Designing a nanobody against excinuclease ABC subunit C

An asparagine on a helix near the end of the target chain lies among several side chains of the starting nanobody. The target is excinuclease ABC subunit C from Flavobacteriales, possibly a single domain of it. All structures and binding effects described here are model predictions, and none is an experimental finding.

Target sequence: MCYCYILYSKSLNKYYIGHSCENLQERLRRHLSAHNGFTSKVKDWIIVYTEKFCSKAQAYKREREIKAWKSKLKIQKLISEKNRIEHPDL

Starting nanobody: QVQLQESGGGLVEAGGSLRLSCLGSGLADNIFFMGWFRQAPGKEREFVASILFFSDVTNYADSVKGRFTISRDNAKNTVYLQMSSLKPEDTAVYYCAGRKNINRHVWGQGTQVTVSS

A model of the two together, with the target as the first chain:
Amino acid sequence: MCYCYILYSKSLNKYYIGHSCENLQERLRRHLSAHNGFTSKVKDWIIVYTEKFCSKAQAYKREREIKAWKSKLKIQKLISEKNRIEHPDL
Amino acid sequence: QVQLQESGGGLVEAGGSLRLSCLGSGLADNIFFMGWFRQAPGKEREFVASILFFSDVTNYADSVKGRFTISRDNAKNTVYLQMSSLKPEDTAVYYCAGRKNINRHVWGQGTQVTVSS
């Protein structure tokens, strides 16, 4: 299983969009321990959105779609709608 | 540990109003989503309303849109559900829920709302 995911940092008030075919807890741990890159600036990143896909290509396509919106409001609405349903996975 | 406690439920006549409260304690900084869900006897729990904490984006189920309003009070760590124009079909146990990270929801114990005709 692969995922498209969104991280949020309260201290930066910024979102990070990525994809991964590995366990998302391990992926988050790597973001929090990174010394370089966009997510290394702070340690308060949390996962606020996940979407499952059968392939890496589909997850990557979704990541690029969300990035192309260039809109915090659209990202916030996506997060809000996703959390209307209880998600026991992930 | 985050804990959620609902209050404000009760018996009300159709057309009436109630205000539910959800008090959060513990790790409120880790919660990014809070919402209200309800469950009538013999039915699945359903979404009612939500608010994102890092923005003022709200969301409502179609069945309550225009009648219910969700809001928050940052100083009191509290989320409210103002219910107006209540109908008998709004009768349910109302649950406050929060989402703090992947694979976790925090639920309150529930508060009964009963709307008589």
């Amino acid at each position: 299983m692969c995922y498209c995911y969104i991280l949020y940092s309260k201290s930066l008030n910024k979102y990070y969009i990525g994809h991964s075919c590995e366990n998302l807890q391990e992926r988050l741990r790597r973001h929090l321990s990174a010394h370089n890159g966009f997510t290394s600036k702070v340690k308060d990143w949390i996962i606020v959105y996940t979407e499952k896909f059968c392939s890496k290509a589909q997850a990557y396509k979704r990541e690029r779609e969300i990035k192309a919106w260039k809109s915090k409001l659209k990202i916030q609405k996506l997060i809000s709608e996703k959390n209307r349903i209880e998600h026991p996975d992930l | 540990q985050v804990q959620l406690q609902e209050s404000g439920g009760g018996l009300v006549e159709a057309g009436g109003s109630l205000r539910l409260s959800c008090l959060g304690s513990g790790l409120a900084d880790n919660i990014f989503f809070m919402g209200w869900f309800r469950q009538a006897p013999g039915k699945e729990r359903e979404f009612v309303a939500s608010i994102l904490f890092f923005s003022d984006v709200t969301n409502y189920a179609d069945s309550v849109k225009g009648r219910f309003t969700i809001s928050r009070d940052n100083a009191k760590n509290t989320v409210y559900l103002q219910m107006s124009s209540l109908k008998p079909e709004d009768t349910a146990v109302y649950y406050c829920a929060g989402r703090k990270n992947i694979n976790r929801h925090v639920w309150g114990q529930g508060t009964q709302v009963t709307v008589s005709s």

Residues are numbered sequentially along each chain, without an antibody numbering scheme. The asparagine is target N83, contacted at the start by binder F32, F33 and R99. Binder CDR2 lies along the same helical stretch, while CDR3 also reaches a neighbouring strand and the target's tail. Every mutation is in the binder and is made on the best design so far.

Variant 1. What does F33→N/S55→T, in CDR1 and CDR2, do to the starting design? Result: The pair is predicted to be severely damaging. F33 rests against target N83 and S55 grazes target Q76, but the variant has no reliable pose to compare. Losing a broad aromatic surface is a plausible cause, although the two mutations cannot be separated.

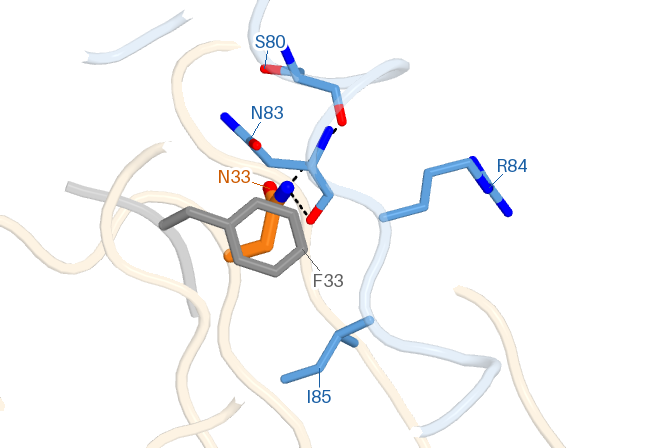
F33→N beside target S80, N83 and R84, with the old side chain gray, the new one orange and target residues blue. Dashes in these pictures mark polar contacts in a single prediction; the text goes by what most predictions agree on, which may be fewer bonds.

Variant 2. How does L52→F in CDR2 fare? Result: It comes out far behind in the prediction. The leucine lies against target Q76, I79 and S80, and with phenylalanine the model cannot place the binder confidently. A rigid ring may be too bulky this close to the helix.

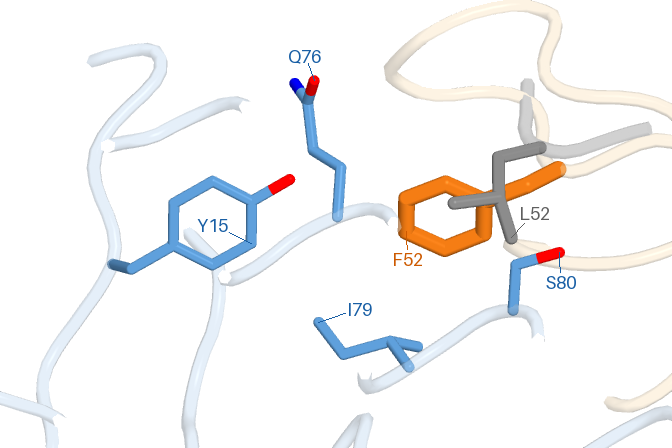
L52→F with target Y15, Q76, I79 and S80.

Variant 3. What follows from N103→F in CDR3? Result: The mutation is predicted to be advantageous and is carried forward. The asparagine only skims target Q25 and the tail, whereas phenylalanine settles against target Q25, I47 and L90, probably covering nonpolar surface that a small amide leaves exposed. Binder R99 also gains hydrogen bonds to the backbone of target N83 and I85, while binder I102 leaves target T50.

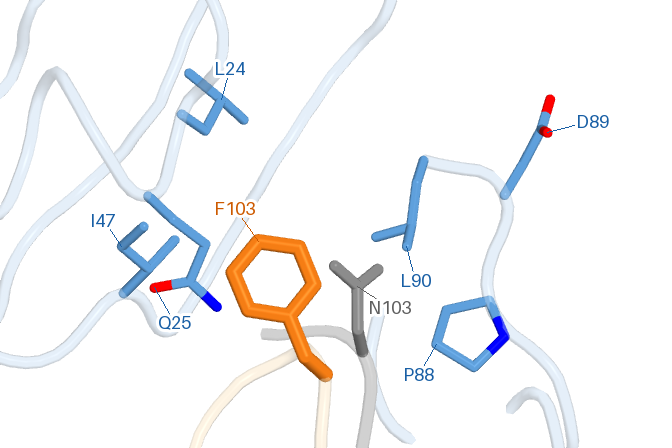
N103→F with target Q25, I47, P88 and L90.

Variant 4. What is the effect of F32→W/S55→M, in CDR1 and CDR2? Result: The prediction puts it far behind. Tryptophan meets the same target residues as phenylalanine (I46, V48, I79 and N83), and methionine leans on target Q76. Despite new hydrogen bonds elsewhere, binder R45 loses its salt bridge to target E86, and binder R99 its bond to the target N83 backbone. Extra bulk at either position may shift the binder.

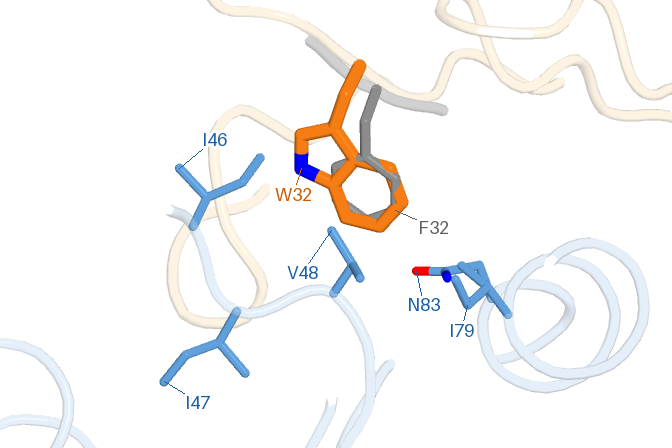
F32→W with target I46, V48, I79 and N83.

Variant 5. How does L52→F fare now that the binder carries F103? Result: Again it is predicted to be severely damaging. Leucine's contacts with target Q76 and S80 give way to an uncertain pose. The same outcome in both backgrounds suggests a poor local fit for the ring.

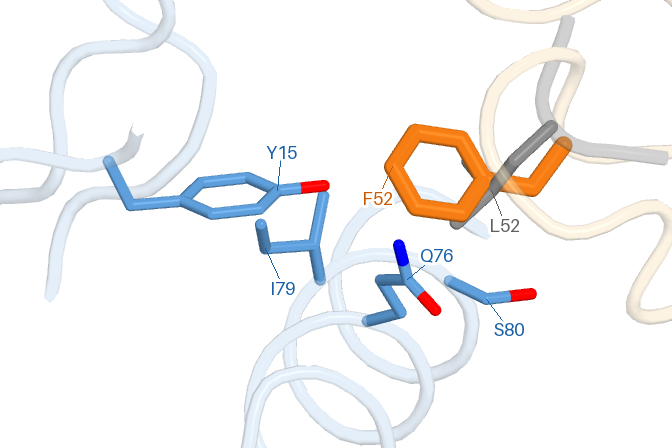
L52→F with target Q76, I79 and S80.

Variant 6. What comes of S50→A/H105→R, in CDR2 and CDR3? Result: This variant comes out behind in the prediction. Alanine gives up serine's faint contact with target S80. Histidine hydrogen bonds to the backbone of target E86, and arginine extends this to target I85 and H87. However, binder R99 loses its backbone bonds to target N83 and I85, so the two arginines may be competing for one stretch of chain.

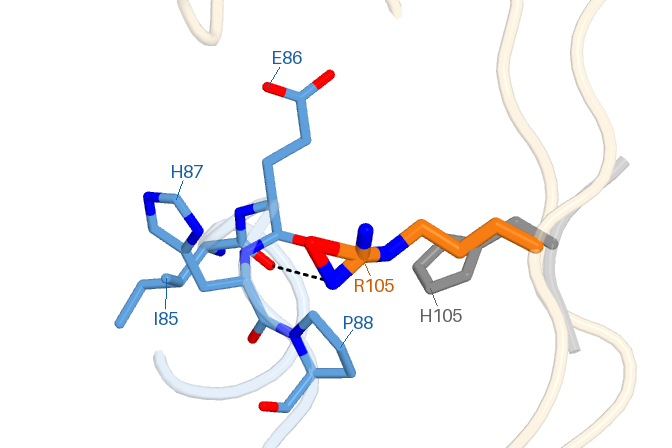
H105→R with target I85, E86 and H87.

Variant 7. What does F33→T do by itself? Result: It is predicted to be very damaging. Threonine hardly reaches target N83, which the ring covers. Binder R99 loses its packing and backbone bond there, and the salt bridge from binder R45 to target E86 disappears. This single mutation suggests that the ring also supports the contacts around it.

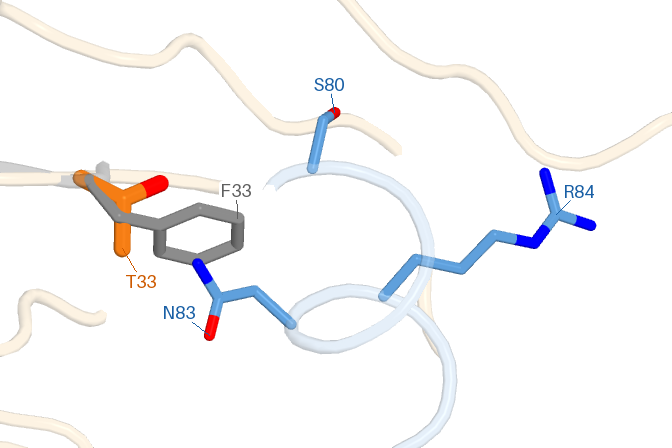
F33→T with target S80, N83 and R84.

Variant 8. Does T58→K in CDR2 change anything? Result: It is predicted to be tolerated, with essentially no change, and is not kept. Neither side chain makes lasting contact with the target, so the added charge presumably has nothing to act on.

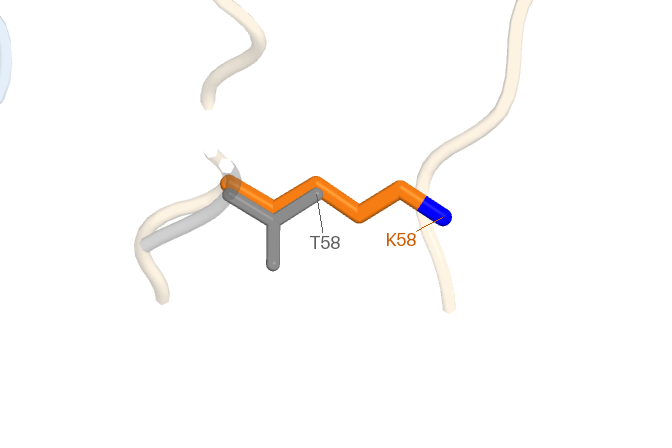
T58→K, with no target residue close enough to be drawn.

Variant 9. How do the hydrophobic swaps F33→L/L52→I fare? Result: Together they fall far behind in the prediction. F33 covers target N83 and L52 meets target Q76 and S80, but their replacements yield no dependable pose. Shape may matter as well as hydrophobicity, since leucine lacks a flat face and isoleucine branches nearer the backbone. Either could be responsible.

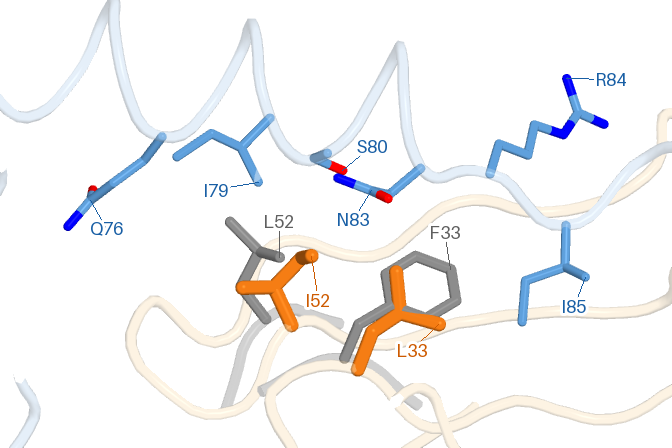
F33→L and L52→I with target Q76, I79, S80 and N83.

Variant 10. What about S55→R/F103→Y, in CDR2 and CDR3? Result: The combination is predicted to be highly damaging. Arginine lies against target Q76, which serine only brushes. Tyrosine keeps target Q25 and I47 but loses target L90, and binder R99 loses its bond to the target I85 backbone. The added hydroxyl or the long charged side chain could be at fault, and these modest contact changes do not account for so large a drop.

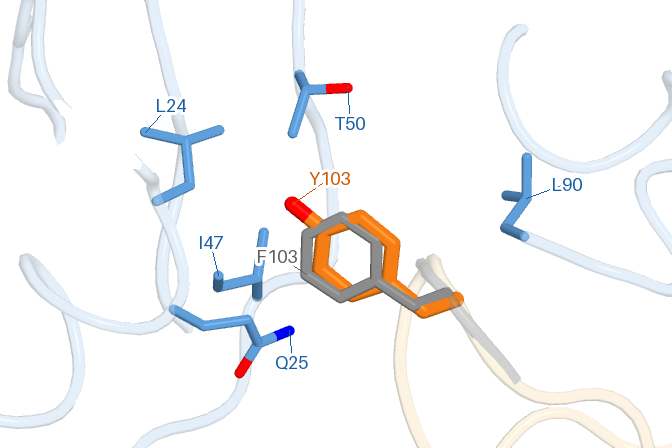
F103→Y with target Q25, I47 and L90.

Variant 11. What happens with D29→Y/I102→L, in CDR1 and CDR3? Result: The pair is predicted to be tolerated, about level with the best design so far, and is not kept. Tyrosine gives up aspartate's salt bridge to target K10. Leucine preserves the backbone-to-backbone hydrogen bond with target I47 and trades target P88 for Y49, T50, K82 and H87. Gain and loss may cancel, or both may matter little.

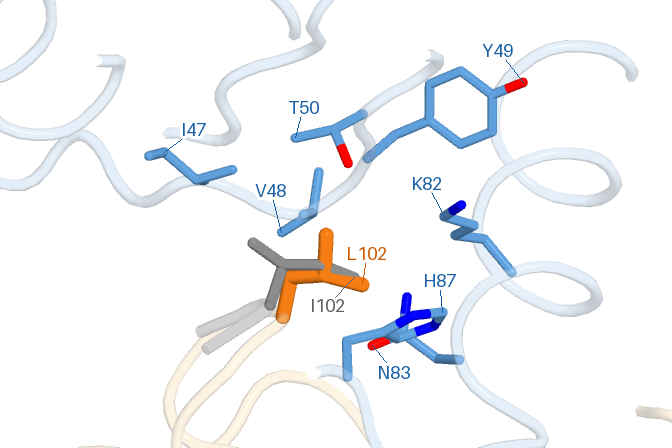
I102→L with target I47, V48, Y49, T50, K82 and H87.

Variant 12. What is the effect of R99→G in CDR3? Result: It comes out far behind in the prediction. Arginine hydrogen bonds to the side chain of target N83 and the backbone of target N83 and I85, and lies against target P88. Glycine keeps none of this, and binder R45 loses its salt bridge too. Position 99 probably needs a side chain that can bond to N83, and glycine may also loosen the loop.

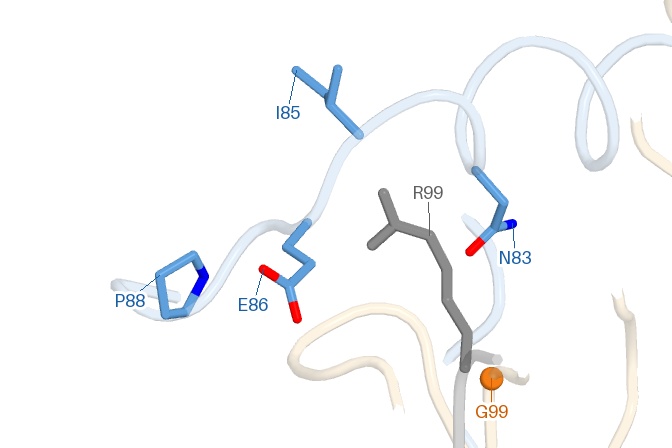
R99→G with target N83, I85 and P88.

Variant 13. How does N59→Y in CDR2 fare? Result: The mutation is predicted to be strongly damaging. Asparagine hydrogen bonds to target E81 and R84, whereas tyrosine merely rests on target S80 and R84. Binder R99 also loses its backbone bonds to the target. This polar face of the helix seems better served by a compact amide than by a large ring.

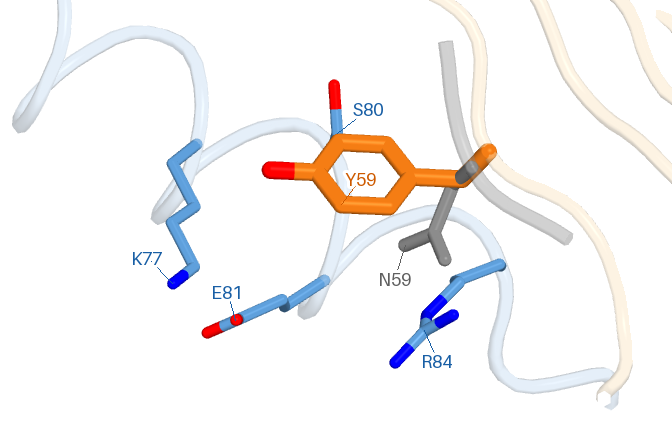
N59→Y with target S80, E81 and R84.

Variant 14. What does F33→D/V57→F do? Result: The prediction leaves it far behind. F33 covers target N83 and V57, in CDR2, lightly touches target L73, Q76, K77 and S80, but the variant finds no convincing pose. Removing the ring at 33, as in variant 7, could be enough, so little can be concluded about phenylalanine at 57.

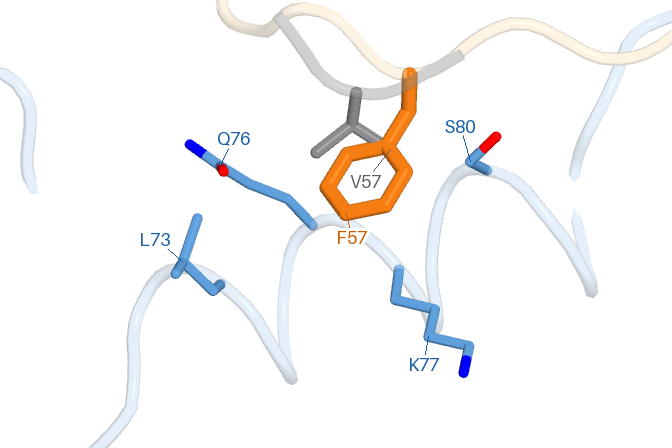
V57→F with target L73, Q76, K77 and S80.

Variant 15. What comes of R99→S/H105→D in CDR3? Result: These mutations are predicted to be severely damaging. R99 bonds to target N83 and I85, and H105 to the backbone of target E86, while the variant's pose is unresolved. Serine may be too short to reach N83, and aspartate may be repelled by E86, but neither effect is isolated.

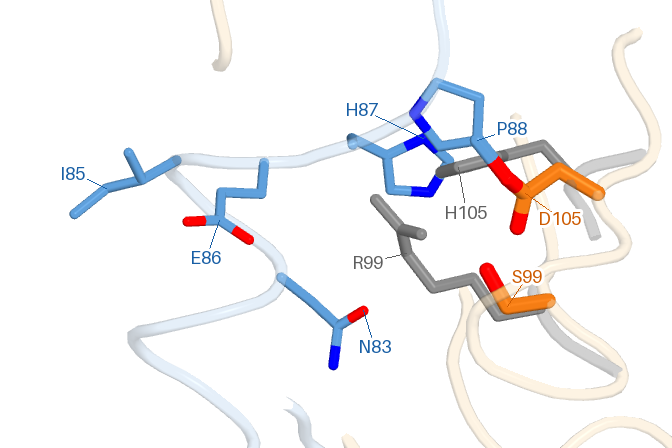
R99→S and H105→D with target N83, I85 and E86.

Variant 16. How does V57→L/I102→V fare? Result: It is predicted to be tolerated, with no clear difference, and is not kept. Leucine sits more firmly than valine on target Q76 and K77. Valine at 102 keeps the backbone bond and packing with target I47, still meets target V48, and exchanges target P88 for Y49. With variant 11, this suggests that the backbone pairing accommodates several aliphatic side chains.

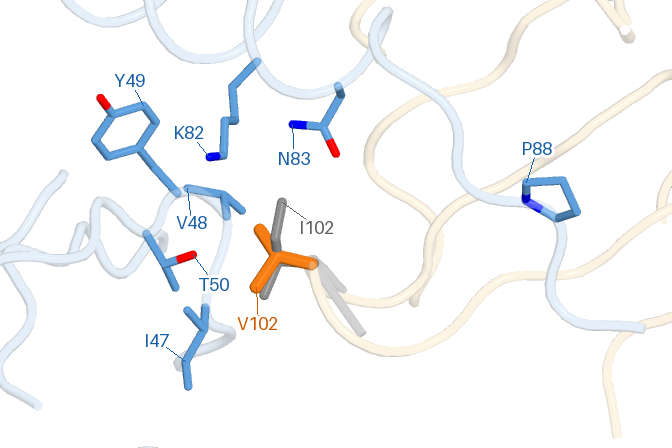
I102→V with target I47, V48, Y49 and P88.

Variant 17. What follows from F54→N/K100→L, in CDR2 and CDR3? Result: The pair comes out ahead in the prediction, and both mutations are carried forward. Phenylalanine lies against target Y8 and K10, while asparagine hydrogen bonds to Y8. Leucine, like lysine, only grazes target I46. Binder F33 and N59 gain contacts with target S80, while binder L52 leaves it, N59 loses target R84 and F103 loses target L90. The bond to Y8 is a plausible benefit, but credit cannot be divided between the mutations.

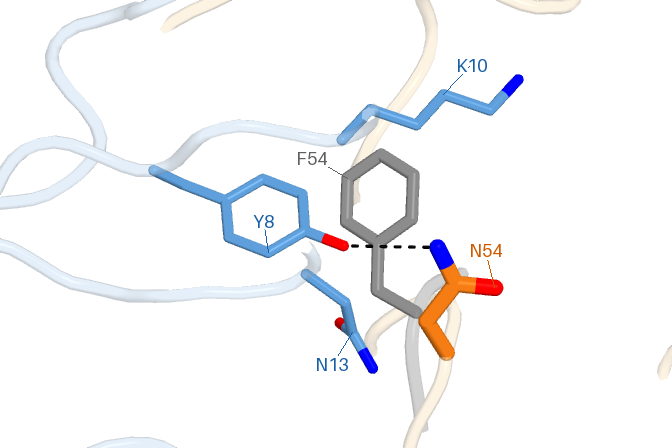
F54→N with target Y8, K10 and N13.

Variant 18. What is the effect of L52→I/N54→M in CDR2? Result: It is predicted to be very damaging. Isoleucine keeps target Q76 and adds target S80, while methionine replaces the hydrogen bond to target Y8 with simple packing. Binder F33 loses target S80, binder V57 loses target Q76, and binder N59 loses its bond to target E81. Either the missing amide or the altered branching could unsettle CDR2.

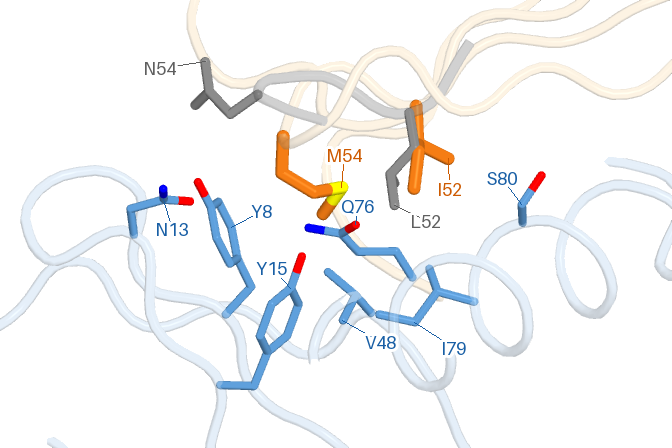
L52→I and N54→M with target Y8, Q76 and S80.

Variant 19. How does D29→S/R99→N, in CDR1 and CDR3, fare? Result: The pair is predicted to be advantageous, and both mutations are kept. Serine preserves the backbone hydrogen bond to target K10. Asparagine still hydrogen bonds to target N83, but gives up arginine's packing, backbone bond and salt bridge to target D89. Binder I102 now meets N83, and binder H105 meets target H87. A compact amide may keep the useful bond while making room for its neighbours, though D29→S could also contribute.

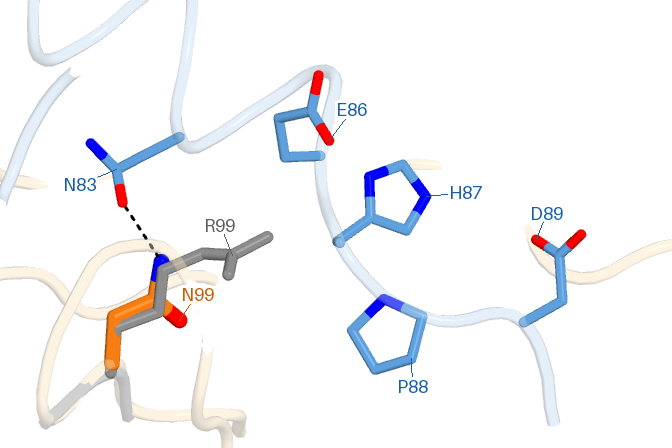
R99→N with target N83, H87 and D89.

The best design overall is variant 19, which carries D29→S/F54→N/R99→N/K100→L/N103→F. It comes out far ahead of the start in the prediction, with a confidently modelled interface.

Final nanobody: QVQLQESGGGLVEAGGSLRLSCLGSGLASNIFFMGWFRQAPGKEREFVASILFNSDVTNYADSVKGRFTISRDNAKNTVYLQMSSLKPEDTAVYYCAGNLNIFRHVWGQGTQVTVSS

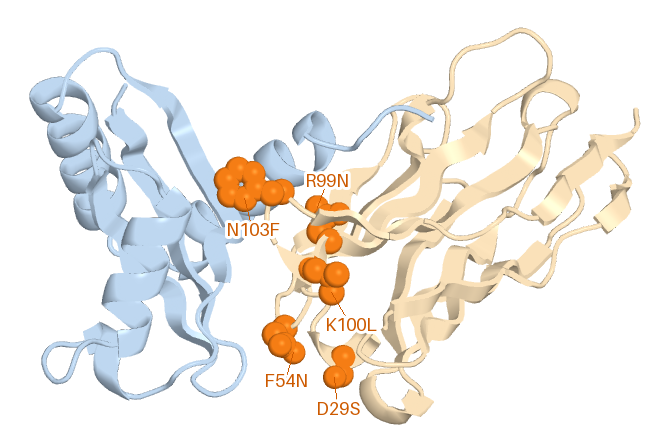
The final complex, with the target pale blue, the binder pale orange and side chains that differ from the start as orange spheres.

What does this target want from a binder? The predictions favor surrounding target N83 with aromatic packing and a hydrogen bond, supplied by binder F32, F33 and N99. Every variant that replaces F33 falls far behind. At 99, arginine and asparagine both provide the bond, whereas glycine fares badly, as does serine when paired with H105→D.

Along the helix, the predictions favor leucine at binder 52 against target Q76, and a compact amide at binder 59 near target S80. At the strands, they favor an aliphatic residue at binder 102, with its backbone paired to target I47, and phenylalanine at binder 103 against the same residue. Asparagine at binder 54, bonded to target Y8, also belongs to the favored design, although its benefit is seen only together with K100→L.

The clearest things to avoid are a ring at binder 52 or 59 and the loss of the ring at 33. Isoleucine at 52 and larger residues at 55 are suspect, but appear only alongside other mutations. Extra contacts alone are a poor guide, because several variants that add them disturb the bonds around target N83 and come out behind in the prediction.